# Tuning a nanobody against a CdiI immunity protein

The target was a CdiI immunity protein domain-containing protein from Gammaproteobacteria, possibly a single domain of it. The site combined an exposed strand edge, rich in acidic residues, with an adjoining helical face carrying small, aromatic and basic side chains.

Target sequence: MAFYILIDKVLETESEALYRFYDTAHPDEVGELRLDKTSETIEMTKPSREVFFNRAATKIARHFREGSLPDSTCWAS

Starting nanobody (VHH): QLQLVESGGGLVQAGGSMRLSCAASRNVGYVRVGWHRQAPGKQRELVAKILVDVTDDADSVKGRFTISRDNTKNTVYLQMNSLKVEDTAVYYCAAVSVSSGEEYWGQGTQVTVSS

This is the structural model for those sequences.
Amino acid sequence: MAFYILIDKVLETESEALYRFYDTAHPDEVGELRLDKTSETIEMTKPSREVFFNRAATKIARHFREGSLPDSTCWAS
Amino acid sequence: QLQLVESGGGLVQAGGSMRLSCAASRNVGYVRVGWHRQAPGKQRELVAKILVDVTDDADSVKGRFTISRDNTKNTVYLQMNSLKVEDTAVYYCAAVSVSSGEEYWGQGTQVTVSS
């Protein structure tokens, strides 16, 4: 079964970025996460399934490490 | 309230390997966890860090140290290979709390590399 998580930026400031995420097979289950760029933490701020959050957080952490937070990205498996 | 406990330090010969463990009292998978070290007379330095599954190591240990985690045990590891006498230090793990943004530190574990 293919796993496809869409991840879209809601807002970004100097200190944080907010993203929403959902699995395309479950488009009504939209979660949100907050990356704190100063403390380097990722918090789920709107509930969704842990597996969806983990995939989105992983992708955002990778982009953050690379120094560029995208307007949109995805996790595909 | 986050508690961190390091273990696995000790005496090892140059060229050898050692694995340090950092046991956390709660899940640290979505916060930065770092291994730091402080040698006698030196400032504390970050040697490796992890956020989710994304890792980075300092130039001073590049390619020799690997940070990893086991989320089922709330434990972060530092695998140290090709150890040098210069790696002798007290090693600390530190993690950031989501609620406060503050770093919490373990008490440290001594690593001594003999020639």

All structures and changes in binding described here were computed, not measured. Numbering runs sequentially along each chain rather than following an antibody scheme.

In the starting model, the binder's CDR1 paired with the target strand at E40 and I42, CDR2 lay across the target helix from A57 to R65, and CDR3 covered target S39, T41 and E43. Every substitution was made in the binder, and each mutant was compared with the reference, meaning the best design up to that point.

## 1. K49Y

K49Y replaced a CDR2 lysine that formed a salt bridge with target E40. With this substitution, the nanobody was predicted to rank far below the reference as a binder. No reliable binding pose emerged. Tyrosine is neutral and bulky, so losing the charge pair was a likely cause, perhaps compounded by a poor fit.

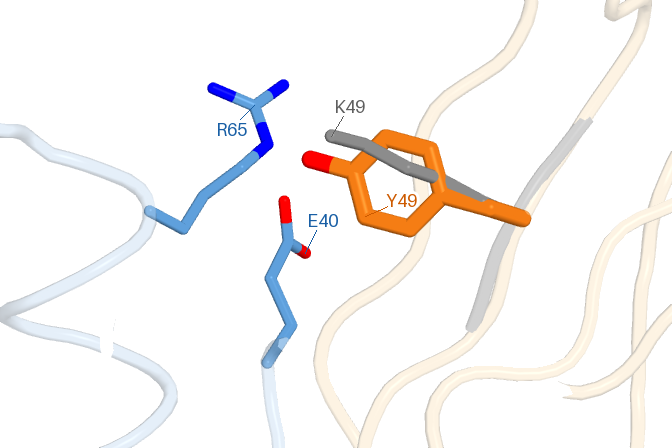
K49Y overlaid on the reference pose, with the old side chain gray, the new one orange, and target E40 and R65 blue. Each close-up shows one of several predicted models, with close polar atoms joined by dashes; the text counts only contacts that most of the models share.

## 2. V54Y

V54Y enlarged a CDR2 valine that rested against target A61, R62 and R65. The mutant ended up binding far worse in the prediction and could not be placed with confidence. A compact valine can sit close to a helix over an alanine, where an aromatic ring probably lacked room.

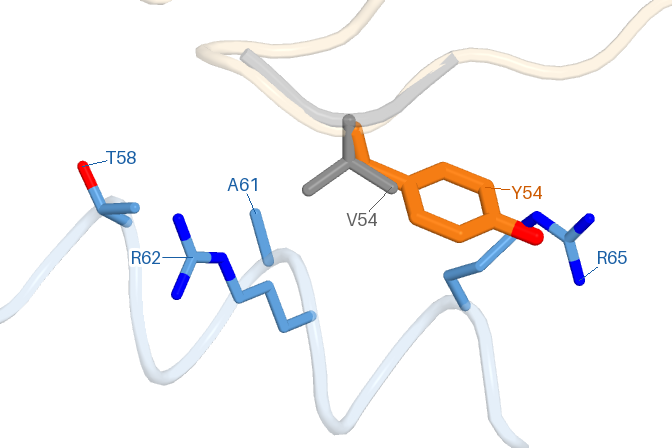
V54Y overlaid on the reference pose beside target T58, A61, R62 and R65.

## 3. D53T

D53T changed a CDR2 aspartate that only grazed target T58. Predicted binding suffered badly, and the pose became uncertain. That faint contact did not explain the loss. The aspartate may have supported the loop's shape or complemented the helix's positive charge.

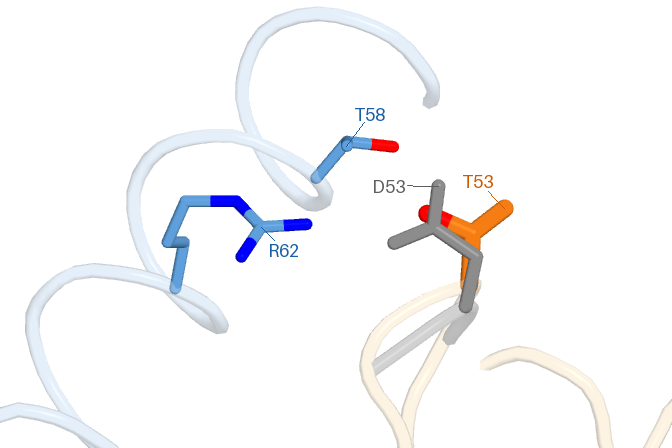
D53T with target T58 and R62.

## 4. G101K

G101K put lysine in place of a CDR3 glycine that just brushed target S39. Against this target, it made for a better predicted binder and became the reference. K101 formed a salt bridge with target D36 and packed against S39. Its long, positive side chain apparently reached an acidic partner that glycine had left unused.

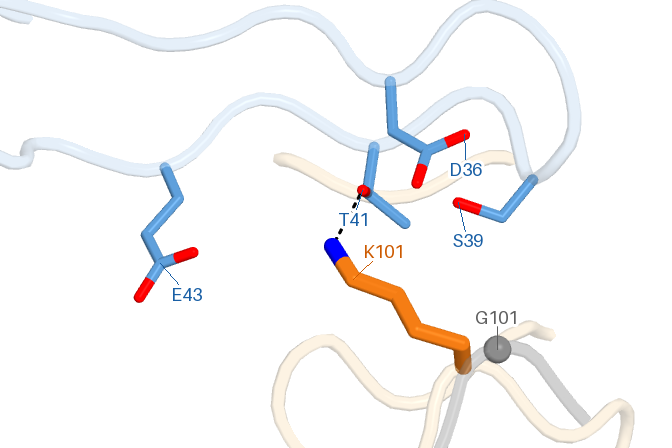
G101K with target D36, S39, T41 and E43.

## 5. K49H

K49H, made on the G101K background, replaced the CDR2 lysine paired with target E40. Following this substitution, the complex was predicted to be far less stable, with no dependable pose. Histidine is shorter than lysine and mostly uncharged at neutral pH, so, like tyrosine, it probably could not maintain the salt bridge.

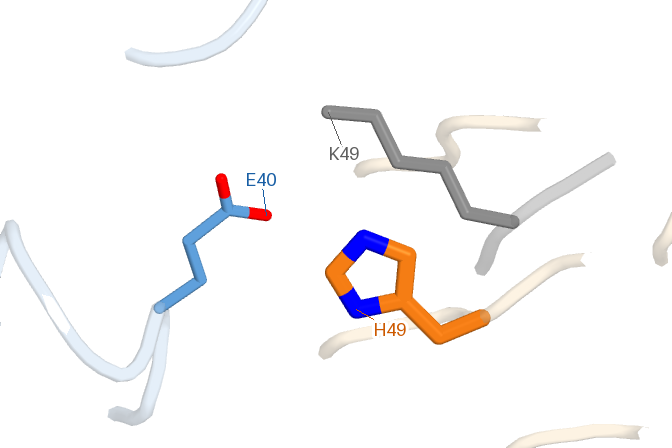
K49H with target E40.

## 6. G29Q

G29Q added a side chain at a CDR1 position that had no consistent contact with the target. With G29Q, the nanobody ranked above the reference in predicted binding, and G29Q/G101K was carried forward. Q29 made only glancing contact with target N54, too little to explain the gain. Replacing a flexible glycine may have steadied the loop next to binder Y30.

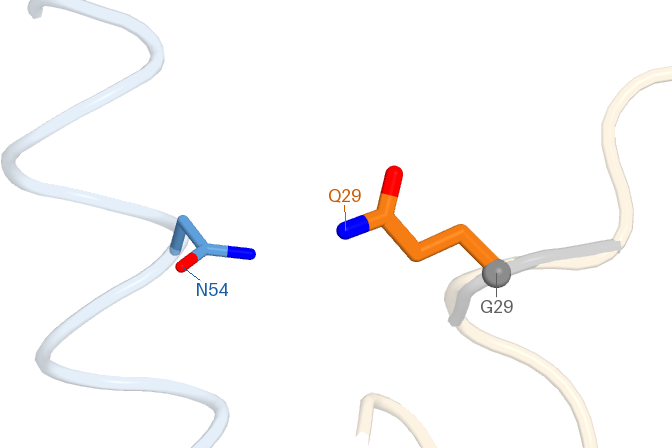
G29Q with target N54.

## 7. D53E

D53E lengthened the CDR2 aspartate, which had no persistent target contact in this reference. The mutant ended up with about the same predicted binding and was not kept. E53 lightly touched target T58. Since glutamate was tolerated and threonine was not, negative charge may have mattered more than length, although threonine's branching could also have strained the loop.

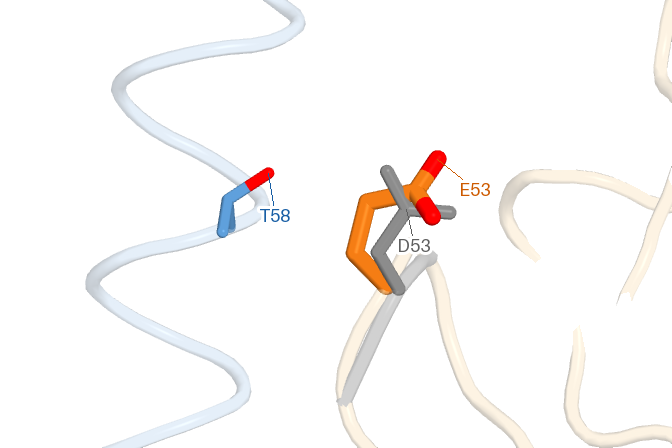
D53E with target T58.

## 8. R32H

R32H altered a CDR1 arginine that packed against target E40 and shared a backbone hydrogen bond with it. Modelled binding suffered severely, and no trustworthy pose was found. Histidine can make the same backbone bond in principle, which suggested that arginine's reach or positive charge mattered beside this acidic strand.

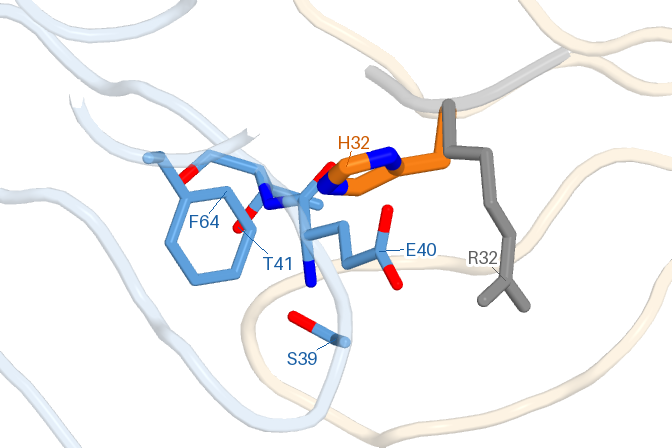
R32H overlaid on the reference pose beside target S39, E40, T41 and F64.

## 9. Y30R

Y30R replaced a CDR1 tyrosine that lay against target I42, F53, N54 and A57. It also hydrogen-bonded to target E50 and N54, while its backbone paired with that of I42. The substitution made for a far worse predicted binder. R30 kept the backbone bond and the F53 contact and formed a salt bridge with E50, but lost the other packing. The new charge pair apparently could not make up for a ring fitted between strand and helix.

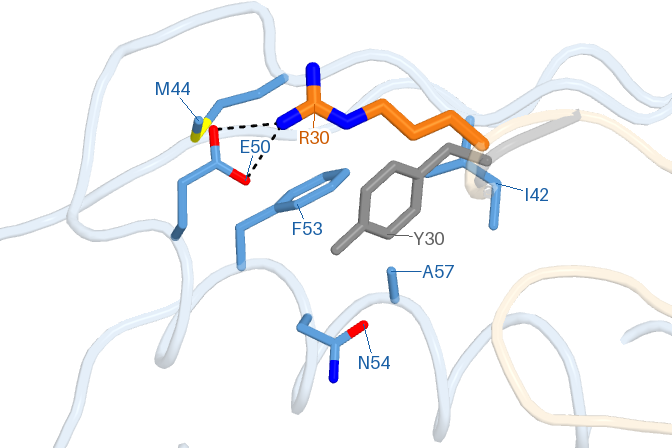
Y30R with target I42, M44, E50, F53, N54 and A57.

## 10. Y30K

Y30K exchanged the same tyrosine, which spanned the target's strand and helix, for lysine. Following the substitution, the computed complex was much less stable. K30 retained only the backbone bond to target I42 and packing against F53. As with arginine, a flexible charged chain seemed a poor substitute for a broad aromatic surface.

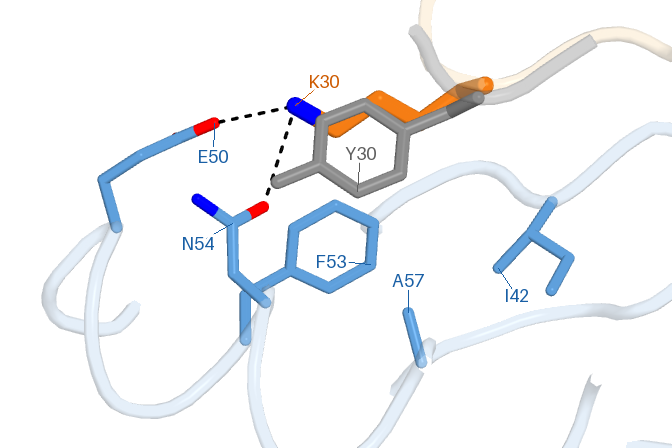
Y30K with target I42, E50, F53, N54 and A57.

## 11. V54K

V54K placed lysine where the CDR2 valine met target A61, R62 and R65. With it, the nanobody fell far below the reference in predicted binding and had no well-defined pose. Repulsion from the target arginines may have contributed. Taken with V54Y, though, the simpler reading was that this spot suited a small nonpolar side chain.

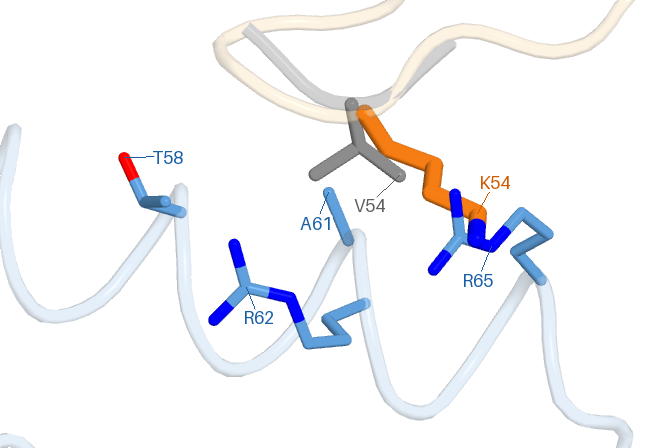
V54K overlaid on the reference pose beside target T58, A61, R62 and R65.

## 12. K101G

K101G restored the original CDR3 glycine, removing the lysine that paired with target D36 and leaned on S39. The mutant ended up a worse binder in the calculation, so lysine stayed. G101 had no lasting target contact, supporting the idea that the lysine's interactions still helped with G29Q present.

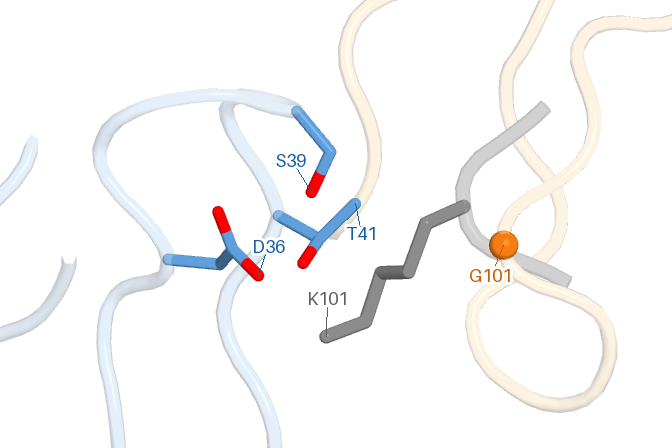
K101G with target D36, S39 and T41.

## 13. V98F

V98F enlarged a CDR3 valine that sat against target E43. Predicted binding was essentially unaffected, and the reference kept valine. F98 touched both T41 and E43 of the target, but binder Y30 lost its packing against target I42. The gain in one place may have been offset by the loss in the other.

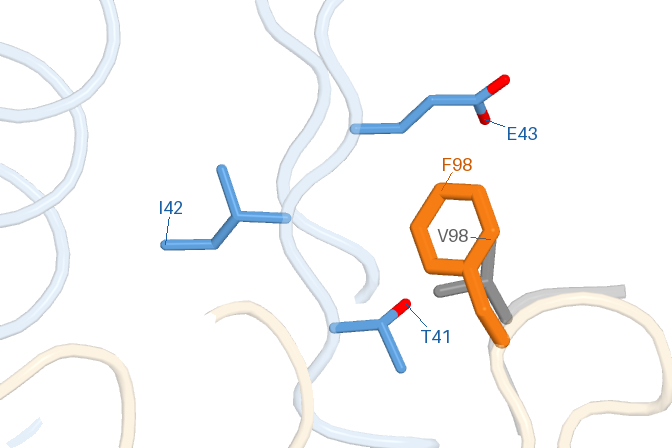
V98F with target T41, I42 and E43.

## 14. V31Y

V31Y changed the CDR1 valine resting on target T41. It made for a much poorer predicted binder, with no convincing pose. Both neighbors of this valine formed backbone bonds to the target strand, so a large ring between them may have prevented the close approach those bonds needed.

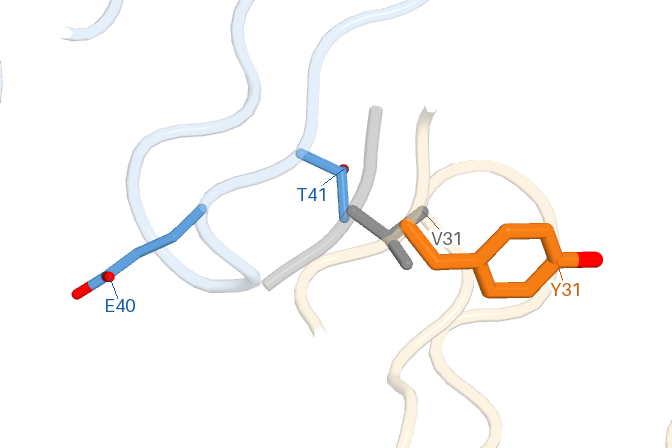
V31Y with target E40 and T41.

## 15. Y30G

Y30G removed the CDR1 ring that contacted target I42, E50, F53, N54 and A57. Following its removal, the complex was expected to be far less stable. G30 kept just the backbone bond to I42, while binder V54 gained a contact with target T58. That backbone bond survived with arginine, lysine and glycine alike, pointing to the tyrosine side chain as the missing contribution.

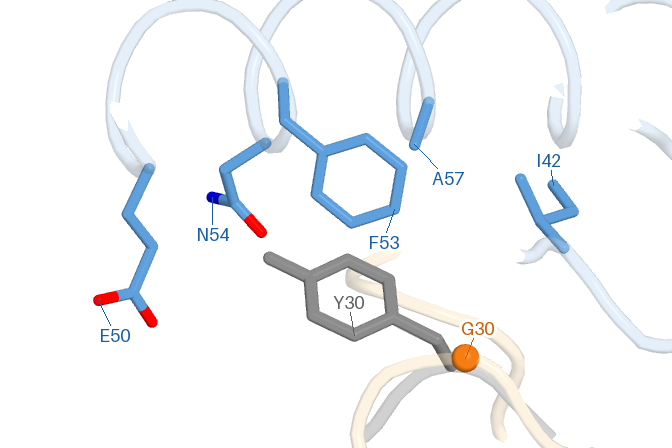
Y30G with target I42, E50, F53, N54 and A57.

## 16. R32N

R32N put a short, neutral amide in place of the CDR1 arginine that packed against target E40 and bonded to its backbone. With R32N, the nanobody was predicted to rank far below the reference. Yet N32 kept both interactions and added a hydrogen bond to E40, and binder V96 gained packing against target S39. The contacts did not account for the drop, but lost positive charge or length would fit both this mutant and R32H.

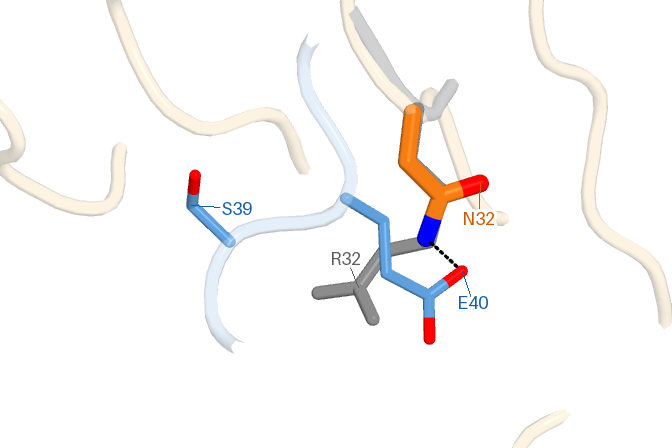
R32N with target S39 and E40.

## The final design

The best design was G29Q/G101K, predicted to bind far better than the starting nanobody and modelled with a confident interface.

Final sequence: QLQLVESGGGLVQAGGSMRLSCAASRNVQYVRVGWHRQAPGKQRELVAKILVDVTDDADSVKGRFTISRDNTKNTVYLQMNSLKVEDTAVYYCAAVSVSSKEEYWGQGTQVTVSS

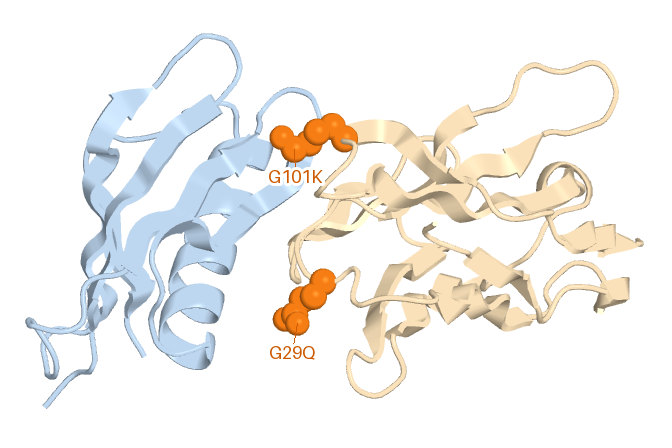
The final complex, with the target pale blue, the binder pale orange, and the G29Q/G101K side chains as orange spheres.

## What this target wanted from a binder

The predictions favored a CDR1 paired backbone to backbone with target E40 and I42, with binder Y30 supplying an aromatic ring and hydrogen bonds where strand met helix. They also favored long, positive side chains along the acidic strands: binder R32 and K49 at target E40, and binder K101 at target D36.

Compact nonpolar residues were preferred at binder V31, against target T41, and at binder V54, against the helix around target A61. Binder L51, V52, T55 and V96 also lined the final interface but were never varied, while position 98 accepted valine or phenylalanine. At the margins, the models favored glutamine over glycine at binder position 29 and an acidic residue at 53, despite little direct contact.

The changes to avoid, by these predictions, were removing the binder's ring at 30, putting large side chains at 31 or 54, and neutralizing 32, 49, 53 or 101. A new polar contact was not enough when it came at the cost of a side chain that already suited the site.